Designing a minibinder against a ModE family transcriptional regulator

The target was a ModE family transcriptional regulator from Slackia isoflavoniconvertens, possibly just one domain of the protein. The site was a largely helical surface with aromatic and positively charged side chains, bordered by loops. Everything reported here, structures and outcomes alike, came from computation and was not verified by measurement.

Target sequence: MVTLDDISPHVKLSIGNDEANAVFGRGVAMLCRGVRDDGSLNKAAKNMGMAYSKAWRIMKQTEEAFGFCLINRDGAHGSTLTKEGALLLSAFEQLERDVNIYAERHLPEIFKTL

Starting binder, 78 residues: MEIFVERSDEGIYYVEIKFEGKYYLFEFQLIDSGELVLEQVYSEAKRNGKLVEEPVTDEELRQLYQPALDAAEEVKAQ

The predicted pose of the binder on its target:
Amino acid sequence: MVTLDDISPHVKLSIGNDEANAVFGRGVAMLCRGVRDDGSLNKAAKNMGMAYSKAWRIMKQTEEAFGFCLINRDGAHGSTLTKEGALLLSAFEQLERDVNIYAERHLPEIFKTL
Amino acid sequence: MEIFVERSDEGIYYVEIKFEGKYYLFEFQLIDSGELVLEQVYSEAKRNGKLVEEPVTDEELRQLYQPALDAAEEVKAQ
């Protein structure tokens, strides 16, 4: 049995631009993290249990919506983040941490005021 | 024409091509004979300001198949 004391916040974050329909959410963030950490879109997709074609499609559609590349895909460099990709990922990761901390601290306070 | 190849541990060669404003993904499977066999091809094209999935036409396949295969073969030979 779940009691009210056992309820915790679950926050889903995305950042983007509504007019462009550009969304940088958890999925594309995890793909970018895999490129940063493992140097490969294939490895990023594999670690997420995602077909490579789906990861490729998500990346191309996201880049088109933003109007800039998130990853570099040239044969000499393998897969790396662009400056923009690295900035968006870093911002997303920091904001995600901060929002989760805030929510965890304040949900019990909200319950107390009801 | 811009081409990028990534090989998987399972013997799949992913060939990504940007050509004339469209994006293509060729998936080749290495089989026991040592040949690379085309298993799937996908494309994304810009329509009304968005990339959308489209079927690859016979003309596109005729034009791009050999460049895609050549790129995958080069990586296989490494």

The binder initially laid its β-strands across the site. Its Phe4 rested on the target's loop at Arg73, Gly75 and Gly78, while its Tyr14, Glu16, Tyr23 and Leu25 covered the helix bearing Tyr52 and Trp56. Further along, its Glu44, Lys46, Leu51 and Glu53 met the target's stretch from Arg57 to Glu64. A script chose the mutations, always applying them to the binder's best design so far.

1. Given aspartate in place of Glu16 and arginine in place of Lys50, the model expected improved binding. Glu16, on the second strand, had hydrogen-bonded to the target's Tyr52, leaned on Trp56 and formed a salt bridge with Arg73. The shorter aspartate gave up Tyr52, hydrogen-bonded to Trp56 and paired with both Lys60 and Arg73, so its charge was probably better placed. Position 50 merely lost a glancing contact with the target's Asn21. Both mutations were carried forward.

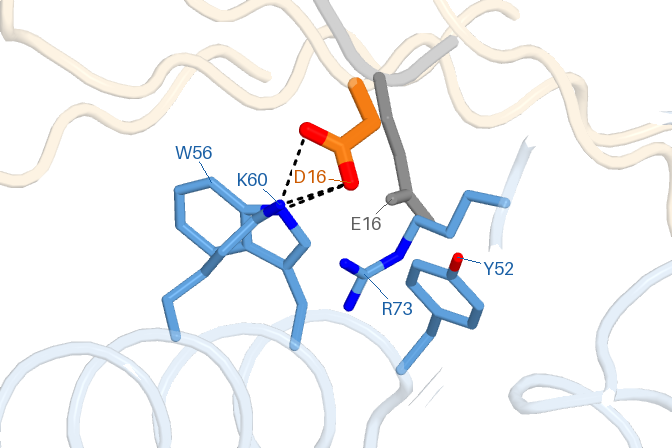
Aspartate in place of Glu16 near the target's Tyr52, Trp56, Lys60 and Arg73, with the old side chain gray, the new one orange and target residues blue. Dashes in these pictures mark polar contacts in a single prediction; the description keeps to bonds found in a majority of the models.

2. With alanine in place of Asp16 and threonine in place of Ile31, the predicted hold on the target loosened greatly, and the variant was dropped. The model could not place it with confidence. Ile31 had made no steady contact, so the likelier cause was losing the carboxylate that linked the target's Trp56, Lys60 and Arg73.

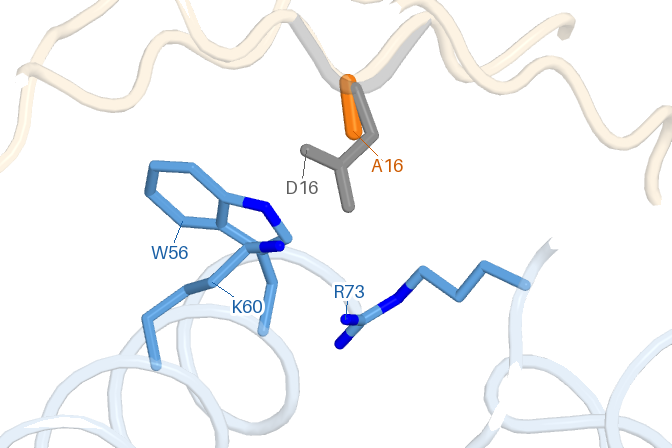
Alanine in place of Asp16, laid onto the earlier design's pose, with the target's Trp56, Lys60 and Arg73.

3. When the binder got leucine in place of Glu44 and glutamate in place of Gln63, predicted binding went up sharply. On the fourth strand, position 44 surrendered a salt bridge to the target's Arg57 and a hydrogen bond to Gln61, but now packed against Lys60 as well as Trp56 and Arg57. Lysine and arginine have long hydrocarbon stems, which plausibly joined the tryptophan in a greasy patch suited to leucine. Position 63, in the binder's helix, stayed out of contact. This became the best design so far.

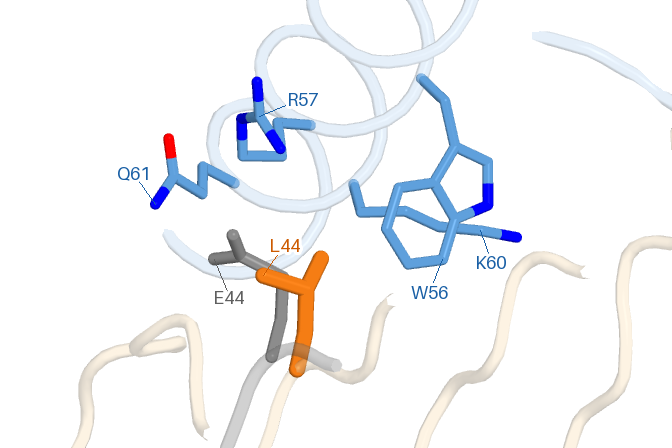
Leucine in place of Glu44, with the target's Trp56, Arg57, Lys60 and Gln61.

4. After receiving glutamine in place of Phe4 and alanine in place of Glu10, the binder was predicted to hold on much more loosely than the best design so far. The first-strand phenylalanine had covered the target's Arg73, Asp74, Gly75 and Gly78, whereas glutamine reached only Arg73. Alanine removed a salt bridge from a binder loop to the target's Lys46. Either loss could have mattered, and new backbone hydrogen bonds nearby evidently did not compensate. Neither mutation was kept.

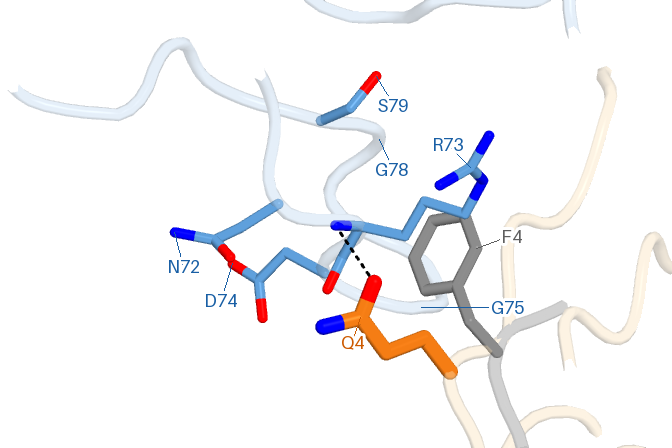
Glutamine in place of Phe4, beside target residues including Arg73, Asp74, Gly75 and Gly78.

5. Introducing aspartate in place of Phe4 and histidine in place of Arg7 gave a decline in predicted binding, and both were discarded. Aspartate touched the target's Arg73 and hydrogen-bonded to the Gly75 backbone, but covered less of the loop. Glycines leave backbone exposed, and a flat ring probably suited that surface better. Position 7 only grazed the target with either side chain.

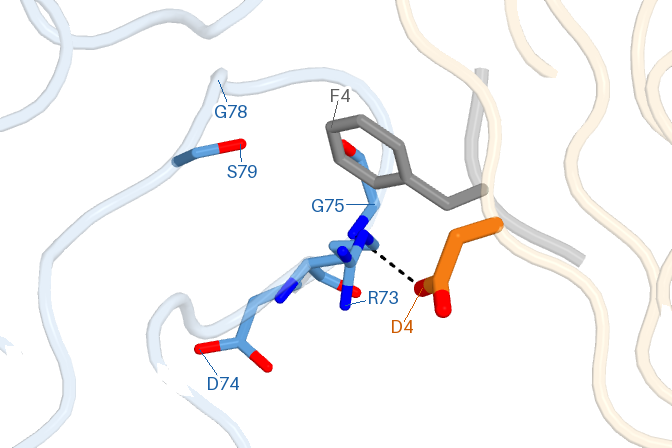
Aspartate in place of Phe4, with the target's Arg73, Asp74, Gly75, Gly78 and Ser79.

6. The model suggested that methionine in place of Leu44, glycine in place of Asn48, lysine in place of Arg50 and glutamine in place of Glu63 together left recognition about the same. Methionine preserved the packing on the target's Trp56, Arg57 and Lys60 and added Gln61, consistent with this patch accepting another flexible hydrophobic residue. The other positions had little or no contact. The best design so far stood.

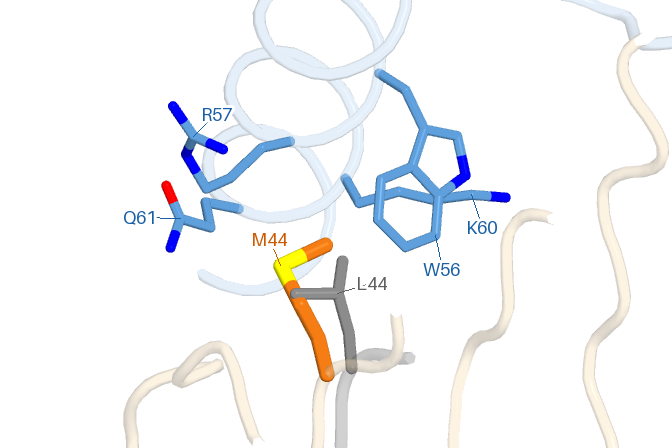
Methionine in place of Leu44, with the target's Trp56, Arg57, Lys60 and Gln61.

7. Given aspartate in place of Glu10, tyrosine in place of Asp16, phenylalanine in place of Tyr23 and asparagine in place of Leu51, the model expected greatly diminished binding. No reliable pose emerged, and the variant was set aside. All the replaced residues had touched the target, so blame could not be assigned. Suspects included the lost charge at 16 and a polar amide at 51, where leucine had lain against the target's Lys60, Gln61 and Glu64.

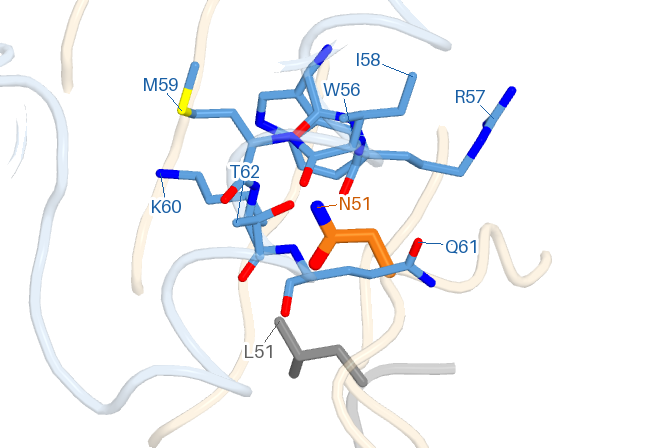
Asparagine in place of Leu51, laid onto the earlier design's pose, beside the target's helix from Trp56 to Thr62.

8. With tyrosine in place of Leu25 and glutamate in place of Gly49, the modelled grip loosened markedly, so neither was retained. Tyrosine, on the third strand, met the same target residues as leucine, Tyr52, Ser53 and Trp56, while position 49 lost a faint touch on Glu64. The contacts did not explain the drop. The ring may have been too bulky, or the binder's loop may have needed glycine's flexibility.

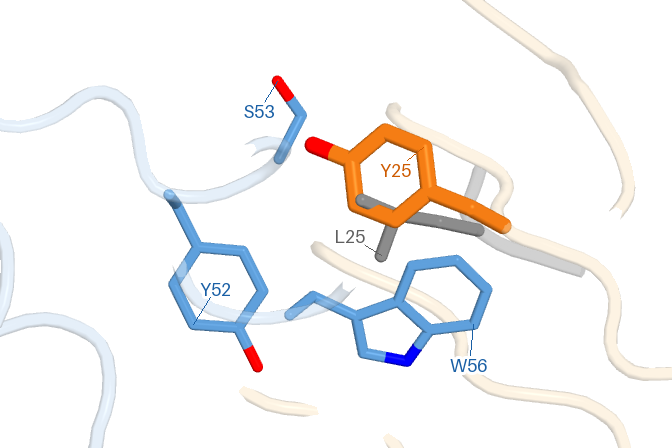
Tyrosine in place of Leu25, with the target's Tyr52, Ser53 and Trp56.

9. When the binder carried tyrosine in place of Glu27 and threonine in place of Leu51, predicted binding fell steeply. The variant had no trustworthy pose and was abandoned. Threonine might have been too short to reproduce leucine's fifth-strand packing on the target's Lys60, Gln61 and Glu64. Equally, a large ring might not have fitted where Glu27 had just brushed the target's Ser53.

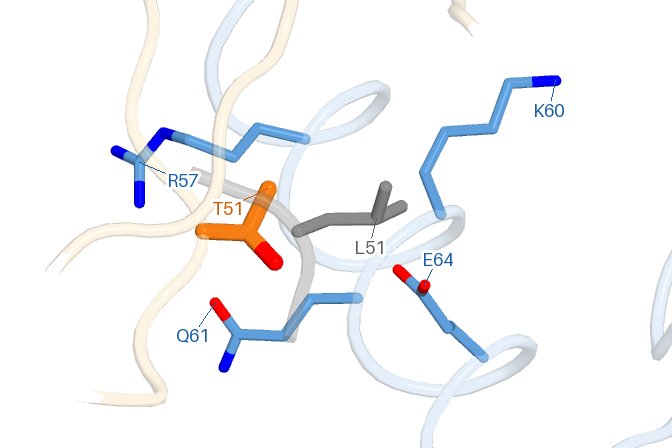
Threonine in place of Leu51, with the target's Arg57, Lys60, Gln61 and Glu64.

10. After taking glutamate in place of Phe4, aspartate in place of Tyr14, valine in place of Tyr23 and proline in place of Glu53, the binder was expected to hold on far more loosely. Its placement was uncertain, and it went no further. The mutations removed rings that had rested on the target's glycine-rich loop, Tyr52 and Trp56, along with a salt bridge to Arg57. Proline could also have disrupted the fifth strand.

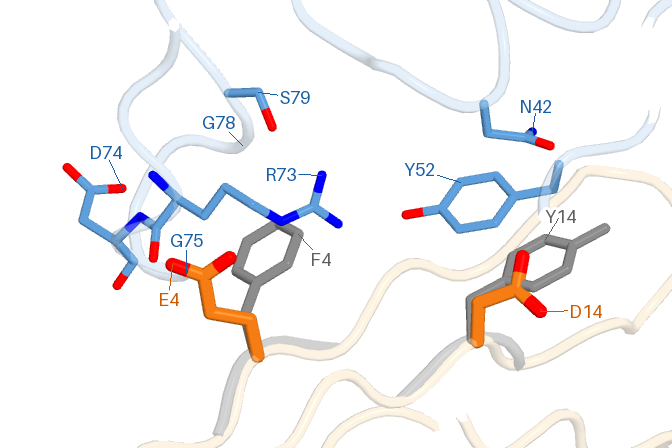
Glutamate in place of Phe4 and aspartate in place of Tyr14, laid onto the earlier design's pose, near the target's Asn42, Tyr52, Arg73 and Gly75.

11. Introducing glutamine in place of Glu6 and aspartate in place of Ser43 brought a large decline in predicted binding, and both were dropped. Glu6, on the first strand, had hydrogen-bonded to the target's Ser40, Tyr52 and Asn42 backbone. Glutamine kept only the backbone bond, suggesting that these hydroxyls preferred a charged acceptor. Position 43 lost only a marginal contact with the target's Trp56, though its new charge may also have contributed.

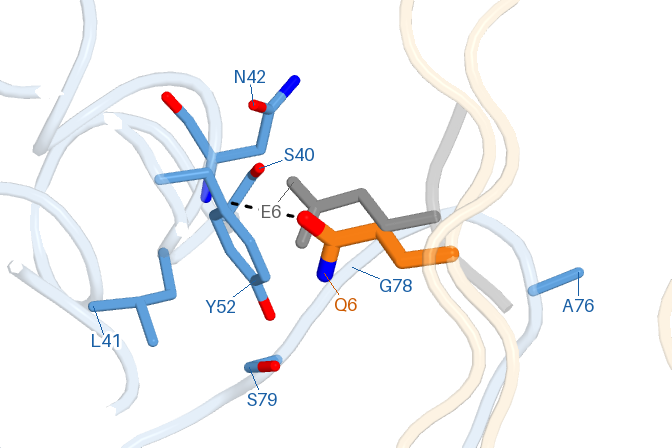
Glutamine in place of Glu6, near target residues including Ser40, Asn42 and Tyr52.

12. The model suggested that aspartate in place of Ser33 and methionine in place of Leu44 strongly hindered recognition, so the variant was not kept. Methionine made the same contacts as in variant 6, where it had seemed harmless. That cast suspicion on Asp33, but this loop position had no steady target contact before or after, leaving the result unexplained.

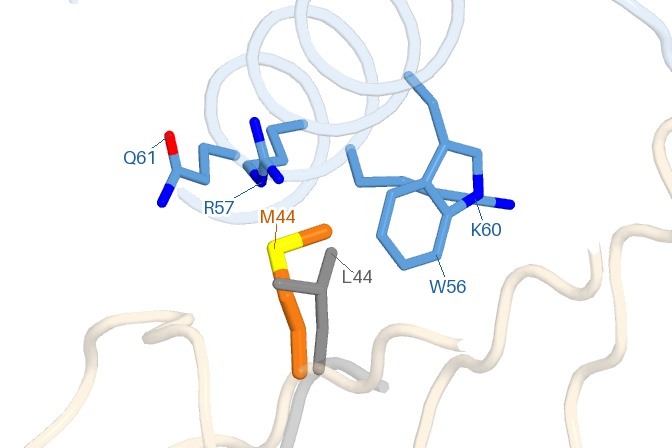
Methionine in place of Leu44, beside the target's Trp56, Arg57, Lys60 and Gln61.

13. Given glutamine in place of Ile31, glutamine in place of Glu39, asparagine in place of Gln40 and glycine in place of Asn48, the model expected improved binding. None of these strand and loop positions steadily touched the target, so contacts offered no explanation. An indirect effect on the binder's shape or charge was possible. All four were carried into the new best design so far.

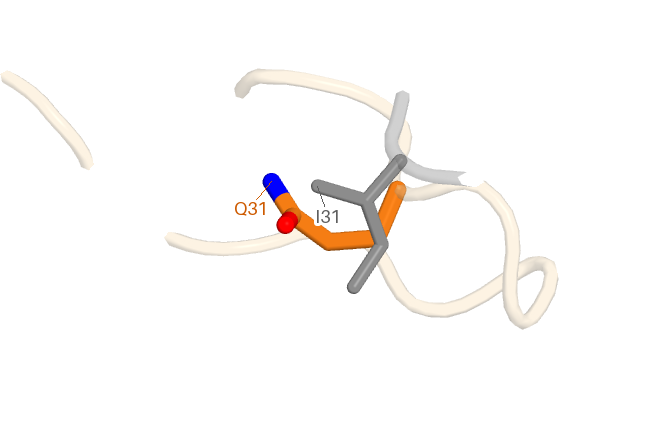
Glutamine in place of Ile31, with no target residue close enough to be drawn.

14. With isoleucine in place of Phe4 and tyrosine in place of Glu27, the predicted hold loosened greatly. The model found no convincing pose, and both were discarded. Isoleucine was hydrophobic but lacked the flat face that had lain on the target's Arg73, Gly75 and Gly78. However, Tyr27 had also appeared in variant 9, so it could have been responsible instead.

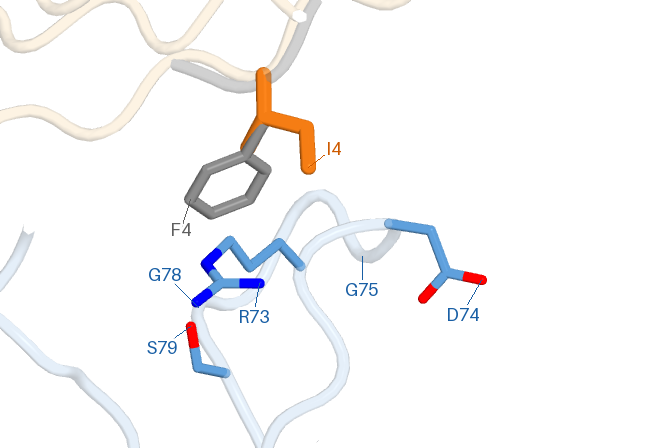
Isoleucine in place of Phe4, laid onto the earlier design's pose, with the target's Arg73, Asp74, Gly75, Gly78 and Ser79.

15. When the binder got leucine in place of Tyr24 and isoleucine in place of Leu25, predicted binding dropped sharply. With no dependable pose, the variant was left behind. Isoleucine branches closer to the backbone and may have fitted poorly against the target's Tyr52, Ser53 and Trp56. Tyr24 had scarcely touched the target, but might have supported the binder's own fold.

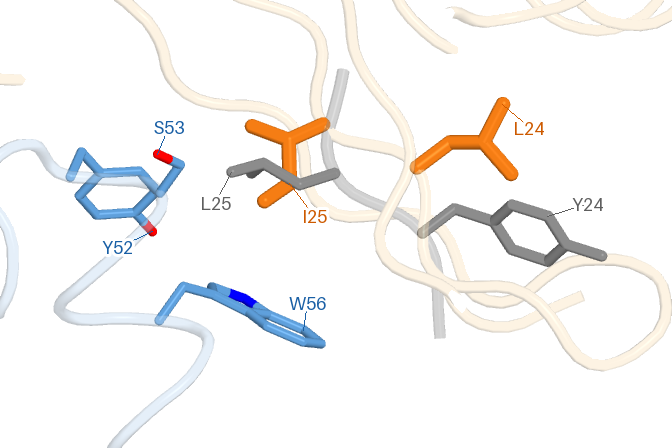
Isoleucine in place of Leu25 and leucine in place of Tyr24, with the target's Tyr52, Ser53 and Trp56.

16. After receiving asparagine in place of Ser8, glutamine in place of Glu10, histidine in place of Asp16 and arginine in place of Glu53, the binder was predicted to hold on far more loosely. It could not be positioned confidently and was dropped. Ser8 had been peripheral, but the acids had paired with the target's Lys46, Arg57, Lys60 and Arg73. Removing them, and setting an arginine opposite Arg57, probably spoiled the charge match.

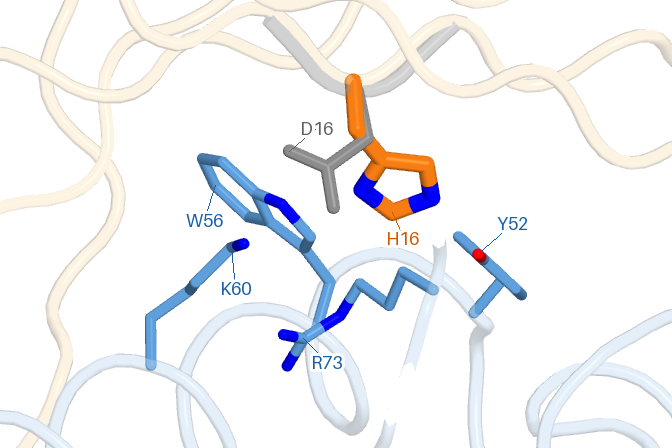
Histidine in place of Asp16, laid onto the earlier design's pose, with the target's Tyr52, Trp56, Lys60 and Arg73.

17. Introducing histidine in place of Glu10 and phenylalanine in place of Leu51 gave a steep decline in predicted binding, and neither was kept. The salt bridge to the target's Lys46 became a hydrogen bond. Phenylalanine retained the backbone bond to the target's Gln61 and contact with Glu64, but stopped packing on Lys60 and Gln61, and the binder's Tyr42 left the target's Trp56. The rigid ring apparently covered this helix less well than leucine.

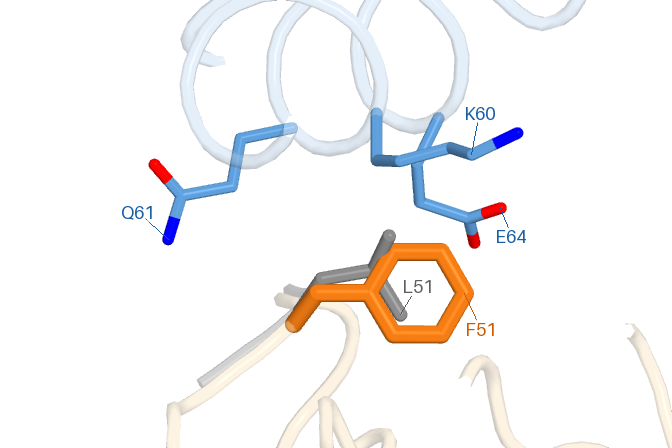
Phenylalanine in place of Leu51, with the target's Lys60, Gln61 and Glu64.

18. The model suggested that glycine in place of Glu6 and leucine in place of Asp16 severely hindered recognition, and the variant was discarded. Glycine lost the hydrogen bonds to the target's Ser40, Asn42 and Tyr52. Leucine still packed on Trp56 and Arg73 but could form no salt bridges, and the binder's Tyr23 came off Trp56. Packing seemed a poor substitute for these polar contacts, though the two mutations could not be separated.

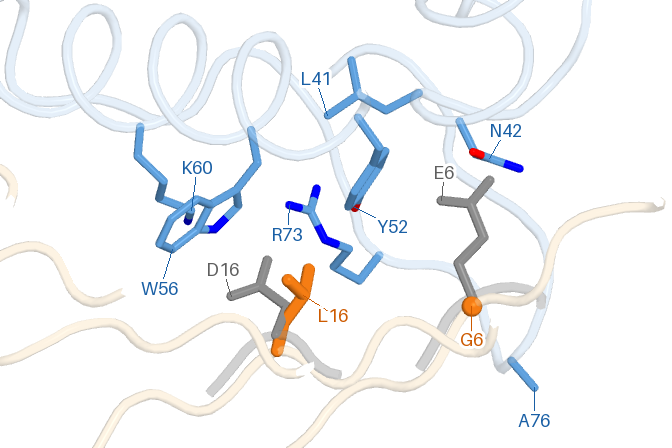
Leucine in place of Asp16 and glycine in place of Glu6, near target residues including Asn42, Tyr52, Trp56, Lys60 and Arg73.

The best design overall was variant 13, which also inherited the mutations of variants 1 and 3. It had a confidently modelled interface and was predicted to bind far better than the starting binder.

Final sequence: MEIFVERSDEGIYYVDIKFEGKYYLFEFQLQDSGELVLQNVYSLAKRGGRLVEEPVTDEELRELYQPALDAAEEVKAQ

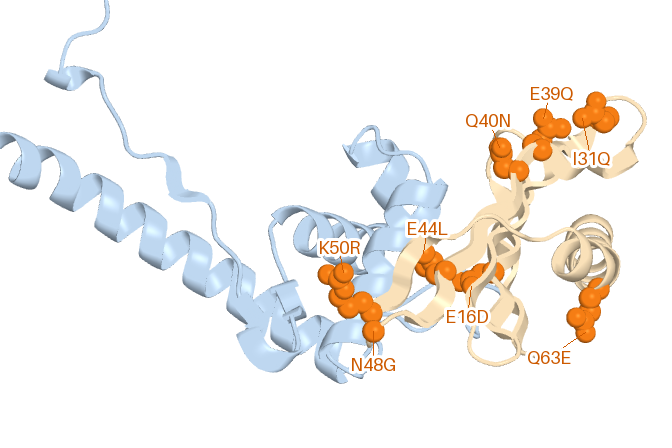
The whole final complex, with the target pale blue, the binder pale orange and side chains that differ from the start shown as orange spheres.

Mutations always came in groups, so the preferences of individual positions remained inferences. The predictions favored a hydrophobic center over the target's Tyr52, Trp56 and the stems of Arg57 and Lys60, supplied by the binder's Tyr14, Tyr23, Leu25, Tyr42 and Leu44, with methionine apparently tolerated at 44. The binder's Leu51 extended that cover toward the target's Glu64, and its Phe4 offered a flat ring to the glycine-rich loop.

Around that center, the predictions favored well-placed charges: a short acid at binder position 16 between the target's Lys60 and Arg73, and glutamate at 6 for the target's Ser40, Asn42 and Tyr52. The binder's Glu10 and Glu53 paired with the target's Lys46 and Arg57, and its own Lys46, never varied, paired with Glu64. The changes to avoid, on these predictions, were neutralizing those acids, replacing the ring at 4, altering the shape of the leucines at 25 and 51, and putting tyrosine at 27.